# Side-chain recognition between a minibinder and a bacterial UPF0303 protein

The target is the bacterial UPF0303 protein SAMN04489732_123140: MTTATELLEQEGRLTFTRFDNETALALGEHLLAAARARSLPVTISVRRNGQRLFHAALPGTSADNDAWIERKSRVVDRYGHSSFLVGTQFREKGSSFEADSRLDPDLYAAHGGVFPVIVAGVGPIGTVGVSGLPQADDHAFVVEQLASFLAG

The starting design is a minibinder of 73 residues: MTLEERLRQLQERLVQLFFEMDDAEEQLDLVKHRKSAGAKARKRRLRRAKRRLRREMAVTRRQIAETEQAIAA

Modelled complex:
Amino acid sequence: MTTATELLEQEGRLTFTRFDNETALALGEHLLAAARARSLPVTISVRRNGQRLFHAALPGTSADNDAWIERKSRVVDRYGHSSFLVGTQFREKGSSFEADSRLDPDLYAAHGGVFPVIVAGVGPIGTVGVSGLPQADDHAFVVEQLASFLAG
Amino acid sequence: MTLEERLRQLQERLVQLFFEMDDAEEQLDLVKHRKSAGAKARKRRLRRAKRRLRREMAVTRRQIAETEQAIAA
């Protein structure tokens, strides 16, 4: 089971020097190419400061995937951490986000799949995420693709 | 196994159960409007899994409370 400490370490490693519209488009295309190559039934979203910069819905998804991305993104925007890390923090305390956060579950879901876009020296300014797989797999895909995108 | 070690194992079990419940809830929500025979079967499996997980969580919480009481004695 991935720990909150390990998830926080990911956020320290997966940072951008800048994140303009061209970078967001390239990141979205990177995720899309990988998801298509693996035939993943996911919806992909990249946002910065409330602007939708990339959105793609692959076969097997629906408007419910959009709603899940929004709920997970609200958690990232609120806490400044990935939606998986926030959920894991609550679970490690012996509870759940729904039981203890006091946030509306129709608007917030601390499930894996959305990761903060972090700019070094600035902090989180946006979100990148997918919806459609089991939550640990959604999270792992985003992290894997961020790592390869940033390395290239 | 010491009581403290047992408590840690139970707490880790509860973390895993919460994780599985969250996943079942998300997956069930994503297929809620699908009407195929495959989707209906998946919904039944997920609903059964959620019931089992709720029961296991209740048992695990009780075992945690019992172990904490034993440590305090």
């Amino acid at each position: 089971m991935t720990t909150a400490t390990e998830l926080l370490e990911q956020e320290g490693r997966l940072t951008f020097t800048r994140f303009d519209n061209e970078t967001a488009l390239a990141l979205g295309e990177h995720l899309l190419a990988a998801a298509r190559a693996r035939s993943l039934p996911v919806t992909i979203s990249v946002r910065r400061n409330g602007q939708r910069l990339f959105h793609a819905a692959l076969p097997g998804t629906s408007a419910d995937n959009d709603a899940w991305i929004e709920r997970k993104s609200r958690v990232v925007d609120r806490y400044g951490h990935s939606s998986f890390l926030v959920g894991t923090q609550f679970r490690e305390k012996g509870s759940s986000f729904e039981a203890d956060s006091r946030l509306d579950p129709d608007l917030y879901a601390a499930h894996g799949g959305v990761f903060p876009v972090i700019v070094a020296g600035v902090g989180p300014i946006g979100t990148v995420g997918v919806s459609g797989l089991p939550q640990a797999d959604d999270h792992a895909f985003v992290v894997e693709q961020l790592a390869s995108f940033l390395a290239g | 196994m010491t009581l403290e070690e047992r408590l840690r194992q139970l707490q880790e079990r509860l973390v895993q159960l919460f994780f599985e419940m969250d996943d079942a809830e998300e997956q069930l929500d994503l297929v809620k409007h699908r009407k195929s025979a495959g989707a209906k079967a998946r919904k039944r499996r997920l609903r059964r899994a959620k019931r089992r997980l709720r029961r296991e969580m209740a048992v695990t919480r009780r075992q945690i409370a019992e172990t904490e009481q034993a440590i305090a004695a």

The site on the target mixes charged groups with nonpolar surface. At one end, R91 lies near F84 and the G94–S96 loop. The middle holds K72, H111, P134 and Q135, and the other end D64, N65 and W68. The binder lays its first helix along this stretch.

All structures and binding effects described here are computed rather than measured. Each trial alters the reference, meaning the best design so far, and is judged against it. The starting design is the first reference.

## 1. L30Y

Binder L30, late in the first helix, rests against target D64, N65 and W68. With L30Y applied, binding is predicted to be reduced, and the reference stands.

The tyrosine keeps target W68, reaches G132 and hydrogen-bonds to S131, but leaves D64 and N65. The new bond apparently does not repay the loss of leucine's fit.

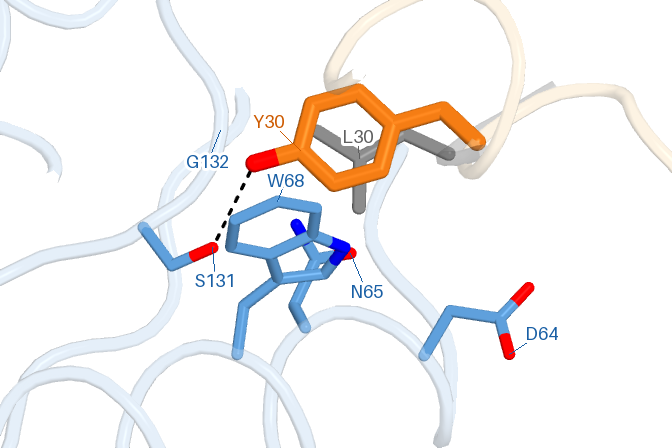
L30Y with target D64, N65, W68, S131 and G132, showing the old side chain in gray, the new in orange and target residues in blue. In every panel, a dashed line is a polar contact in that particular model; the discussion ignores those that don't recur across predictions.

## 2. Q16R and E26L

Binder Q16 grazes target M1. Binder E26 forms a salt bridge with target K72, hydrogen-bonds to H111 and lies against W68, near the like-charged D138. Predicted binding after Q16R and E26L is far worse than that of the reference.

The variant cannot be placed reliably on the target. Leucine cannot supply glutamate's polar bonds, a plausible cause, although the two changes are not separated.

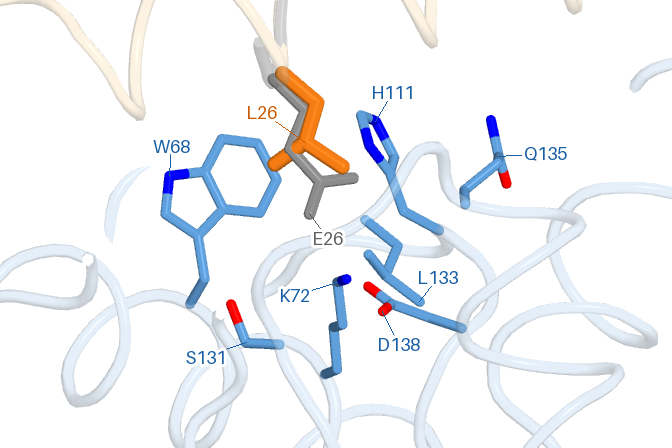
E26L, overlaid on the reference pose, with target residues including W68, K72, H111 and D138.

## 3. E26F

An aromatic ring replaces the binder carboxylate that engages target K72 and H111. Given E26F, the variant is expected to fall far short of the reference in binding.

The binder shifts, and F26 finds no lasting partner. Binder F19 also loses target M1 and A136, and binder D22 loses target H111, suggesting that E26 helps position the whole helix.

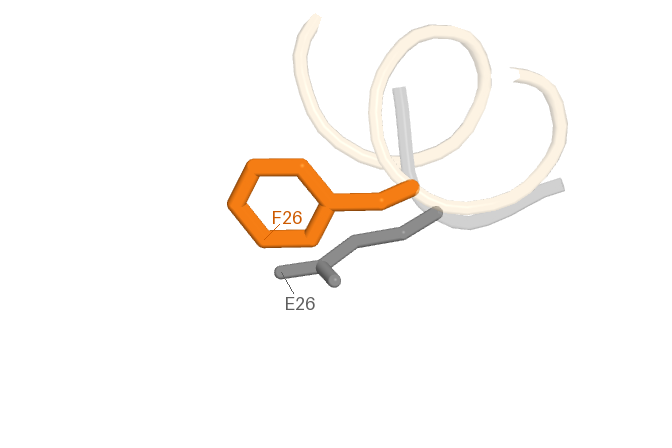
E26F, with the old binder overlaid on the new pose and no target residue within drawing range.

## 4. D22Y and L30W

Binder D22 pairs with target R91 and touches H111, close to the acidic E98, while binder L30 meets target D64, N65 and W68. Incorporating D22Y and L30W is predicted to reduce affinity sharply.

No dependable arrangement of the complex emerges. The missing charge, the added bulk or both could be responsible.

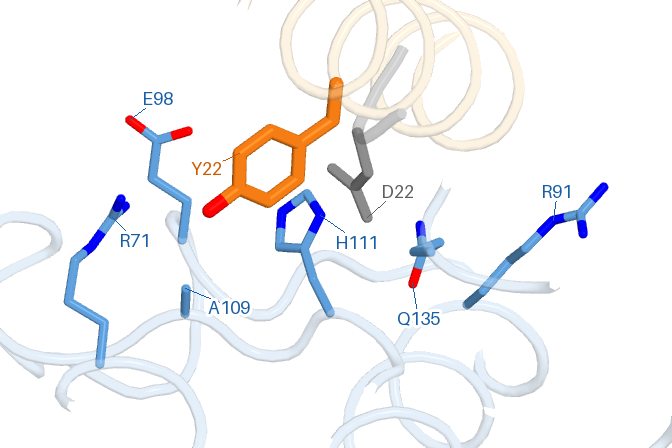
D22Y with target residues including R91, E98, H111 and Q135.

## 5. E26T

Short, branched threonine replaces the binder glutamate that reaches target W68, K72 and H111. With E26T applied, modelled binding is greatly reduced.

The binder's placement becomes uncertain. A hydroxyl can form hydrogen bonds, but threonine probably lacks the reach and charge suited to this spot.

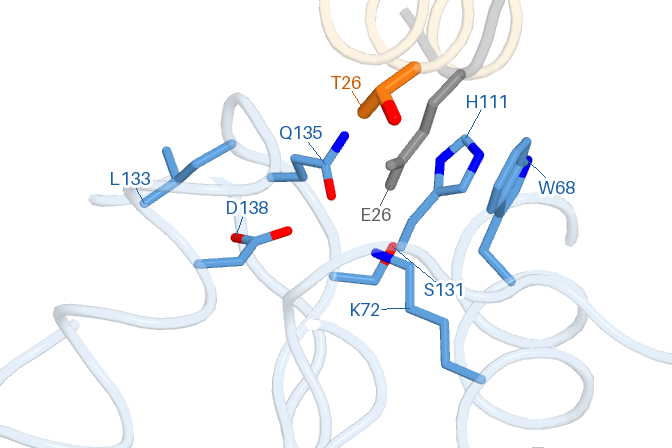
E26T, overlaid on the reference pose, with target residues including W68, K72 and H111.

## 6. D23L

Binder D23 lies against target P134 and hydrogen-bonds to the backbone of Q135. Computed binding after D23L is much worse than that of the reference.

No trustworthy pose results. Leucine's side chain cannot accept a hydrogen bond, so it may cover a target backbone group while leaving it unsatisfied.

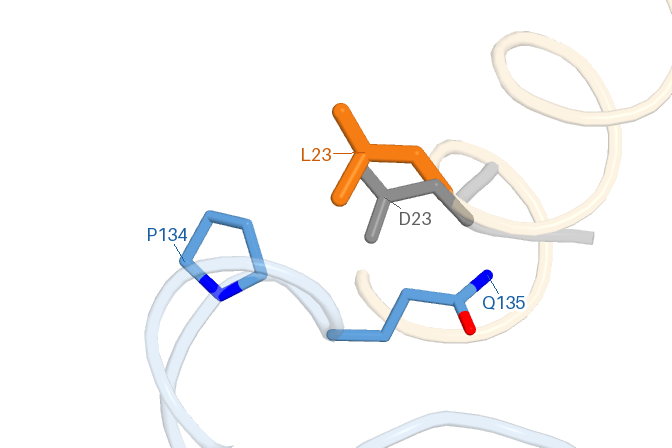
D23L, overlaid on the reference pose, with target P134 and Q135.

## 7. D22N

Binder D22, the salt-bridge partner of target R91, becomes a neutral amide of similar size. Given D22N, the variant is expected to bind far less well than the reference.

The complex has no well-defined geometry. Because the side chain's shape hardly changes, the negative charge seems to matter, despite the nearby target E98.

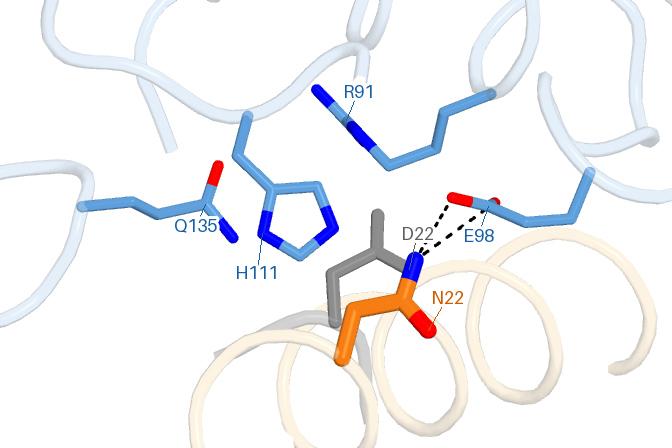
D22N with target R91, E98, H111 and Q135.

## 8. Q16V and D29M

Binder Q16 only brushes target M1. Binder D29 touches and hydrogen-bonds to target W68, near the like-charged D64. Incorporating Q16V and D29M is predicted to lower affinity greatly.

The binding mode is unresolved. Losing the bond to target W68 may outweigh any relief of repulsion, but valine's modest helix propensity could also contribute.

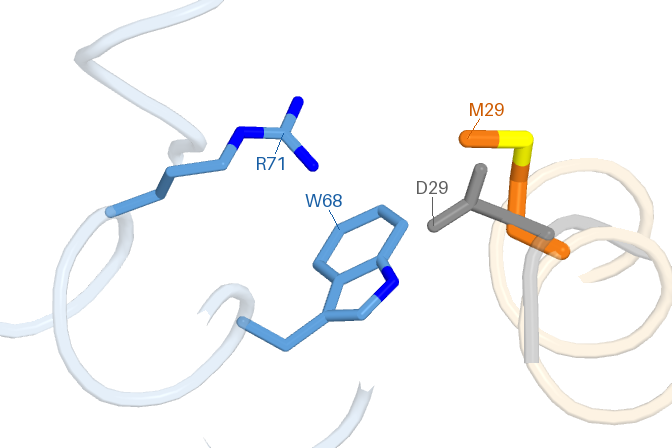
D29M with target W68 and R71.

## 9. F18N

Binder F18 covers target R91 and the loop residues G94, S95 and S96. With F18N applied, predicted binding drops steeply.

The binder has no reliable position. A small polar amide is probably a poor substitute for hydrocarbon against the target's loop and arginine side chain.

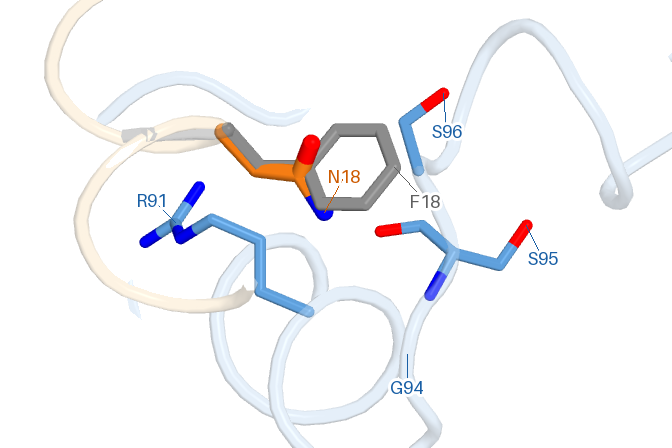
F18N, overlaid on the reference pose, with target R91, G94, S95 and S96.

## 10. E26D

This change keeps the charge that binder E26 presents to target K72 and H111 but removes one methylene. Modelled binding after E26D is far worse than that of the reference.

No convincing pose is found. Charge alone appears insufficient, and the carboxylate probably has to extend far enough to meet its partners.

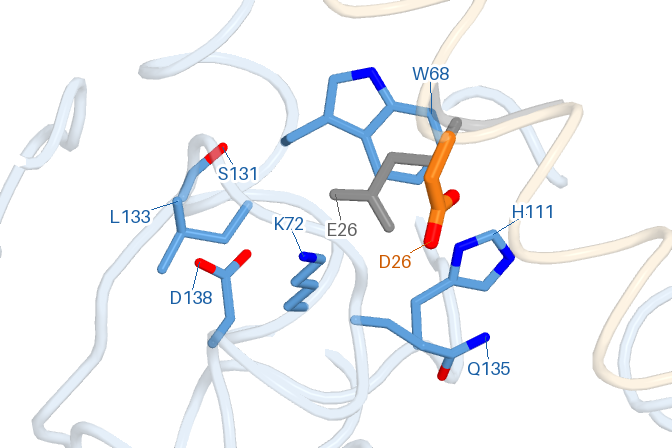
E26D, overlaid on the reference pose, with target residues including W68, K72 and H111.

## 11. L14K and K32Q

Binder L14 skims target G94, and binder K32, in the loop after the first helix, forms a salt bridge with target D64. Given L14K and K32Q, the variant is expected to fall far below the reference in binding.

Its placement is indeterminate. The cost could come from removing the ion pair, from adding a charge beside the target loop, or from both.

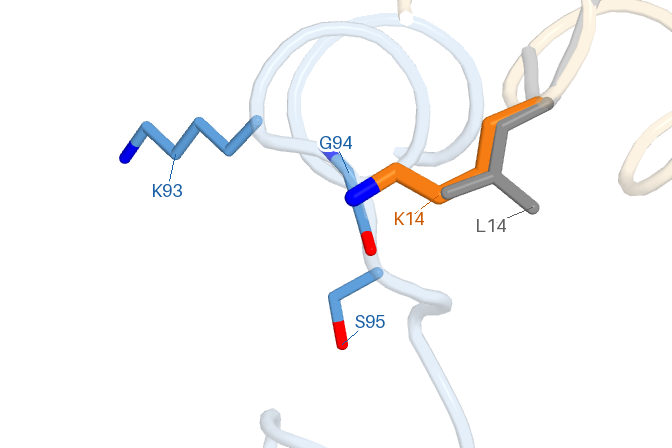
L14K, overlaid on the reference pose, with target K93, G94 and S95.

## 12. E26N

A shorter, neutral amide replaces the binder glutamate held by target W68, K72 and H111. Incorporating E26N is predicted to reduce affinity, so the starting design remains the reference.

The binder adopts a different pose, in which N26 has no persistent target contact. This again suggests that glutamate's length and charge act together.

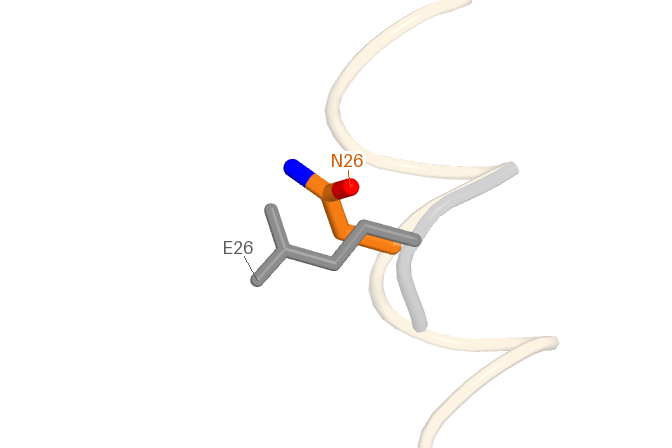
E26N, with the old binder overlaid on the new pose and no target residue within drawing range.

## 13. V15A

Binder V15, in the first helix, leans on target R91. With V15A applied, binding is predicted to be enhanced, and the variant becomes the reference.

Alanine still touches target R91, while binder F19 loses target M1. These contacts do not explain the gain, though alanine's greater helix propensity might.

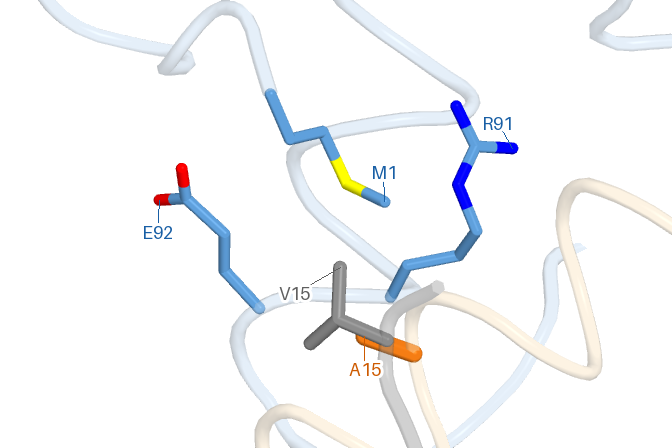
V15A with target M1, R91 and E92.

## 14. V59A

Binder V59 sits in the second helix and makes no sustained contact with the target. Predicted binding after V59A is about on par with that of the reference, and the change is not kept.

Alanine is likewise out of contact, which probably accounts for the indifference.

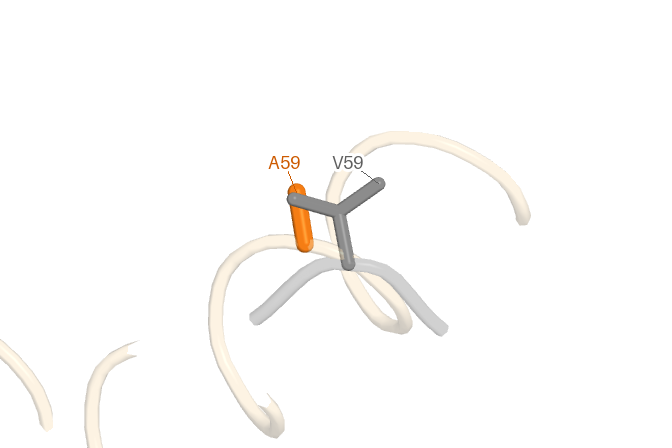
V59A, with no target residue within drawing range.

## 15. L30A

Binder L30, seated against target D64, N65 and W68, is trimmed to a methyl group. Given L30A, the variant is expected to fall far short of the reference in binding.

Alanine makes no stable target contact, and added packing between binder E26 and target H111 does not compensate. Together with L30Y, this suggests a surface suited to a medium-sized aliphatic group.

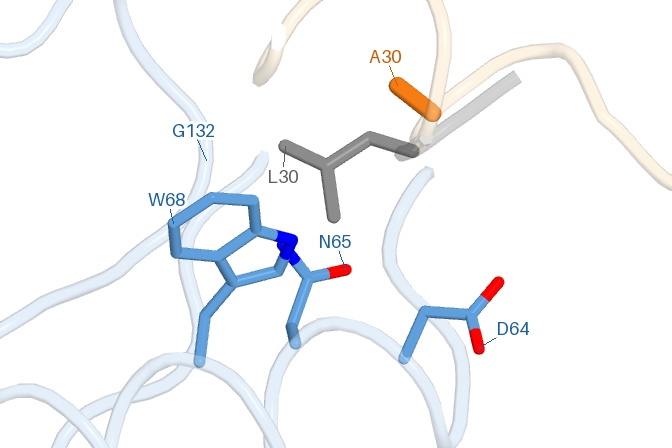
L30A with target D64, N65, W68 and G132.

## 16. E26Y and D29K

Binder E26 bonds to target K72 and H111, and binder D29 to target W68. Incorporating E26Y and D29K is predicted to weaken affinity severely.

The modelled complex settles on no clear arrangement. Earlier single changes make the loss of E26 a likely cause, leaving the effect of lysine unknown.

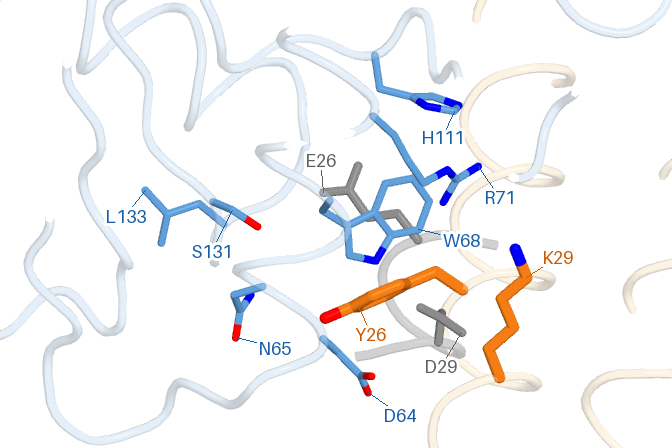
E26Y and D29K with target residues including D64, W68, R71 and H111.

## 17. D22E

Binder D22, which pairs with target R91 and touches H111, gains one methylene. With D22E applied, computed binding is enhanced, and the change joins V15A in the reference.

Glutamate keeps both interactions, adds packing against target R91 and hydrogen-bonds to Q135. The longer chain seemingly reaches another partner without giving up the ion pair.

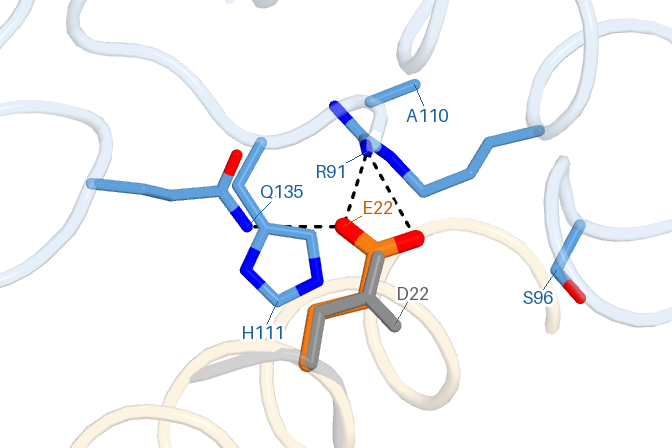
D22E with target R91, S96, A110, H111 and Q135.

## 18. F18I and F19L

In the reference, binder F18 contacts target R91, S95 and S96, and binder F19 contacts target F84, R91, Q135 and A136. Predicted binding after F18I and F19L is better than that of the reference, and both are carried forward.

I18 keeps its predecessor's partners and adds target G94, while L19 gives up only target A136. Binder R61, in the second helix, gains a hydrogen bond to the backbone of target G94. Binder E22 loses its packing against target R91 but retains the salt bridge. Smaller nonpolar groups may let the binder settle closer to the loop, although neither change can be credited alone.

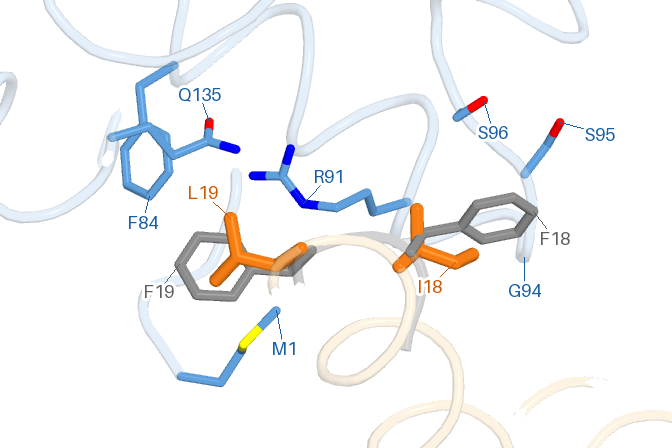
F18I and F19L with target M1, F84, R91, G94, S95, S96 and Q135.

## 19. E22D and D29S

Binder E22 engages target R91, H111 and Q135, and binder D29 bonds to target W68 near D64. Given E22D and D29S, the variant is expected to fall short of the reference in binding, and neither change is kept.

D22 retains target R91 and H111 but loses Q135 and sits near the like-charged E98. S29 preserves the interactions with target W68 without a charge beside D64. Elsewhere, binder A15 gains target M1 and binder D23 gains a hydrogen bond to target Q135, while binder I18 loses target G94 and binder K32 loses its salt bridge to target D64. Trial 17 points to the shortening at position 22 as a cause, but serine may share the cost.

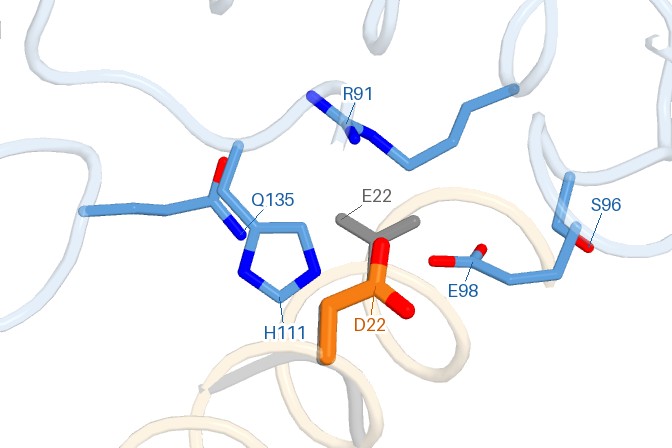
E22D with target R91, S96, E98, H111 and Q135.

## The resulting design and the target's preferences

The best design is the variant from trial 18. It carries V15A, F18I, F19L and D22E, has a confidently modelled interface, and is predicted to bind far better than the start.

Its sequence is: MTLEERLRQLQERLAQLILEMEDAEEQLDLVKHRKSAGAKARKRRLRRAKRRLRREMAVTRRQIAETEQAIAA

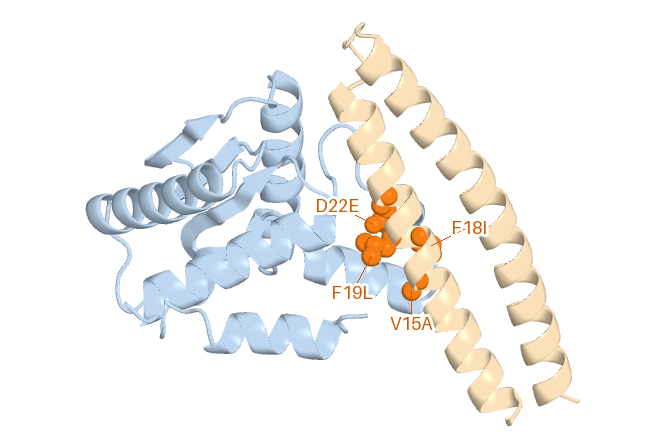
The whole final complex, with the target in pale blue, the binder in pale orange and side chains that differ from the start as orange spheres.

The predictions favor a helix with precisely placed acids at the center of its binding face. Binder position 26 calls for glutamate to reach target K72 and H111, and every replacement tried fares worse. Position 22 prefers glutamate to aspartate, pairing with target R91 while reaching Q135. Aspartate suits position 23, beside the backbone of target Q135.

On either side, the predictions favor compact nonpolar groups: alanine at binder position 15, isoleucine and leucine together at 18 and 19 around target R91, and leucine at 30 against target W68. Binder L14, Q16, D29 and K32 are reasonable to retain, though they are tested only in paired changes.

The changes to avoid, on this computed evidence, are neutralizing the central acids, shortening either central glutamate, placing a small polar group at binder position 18, and making position 30 either very small or aromatic.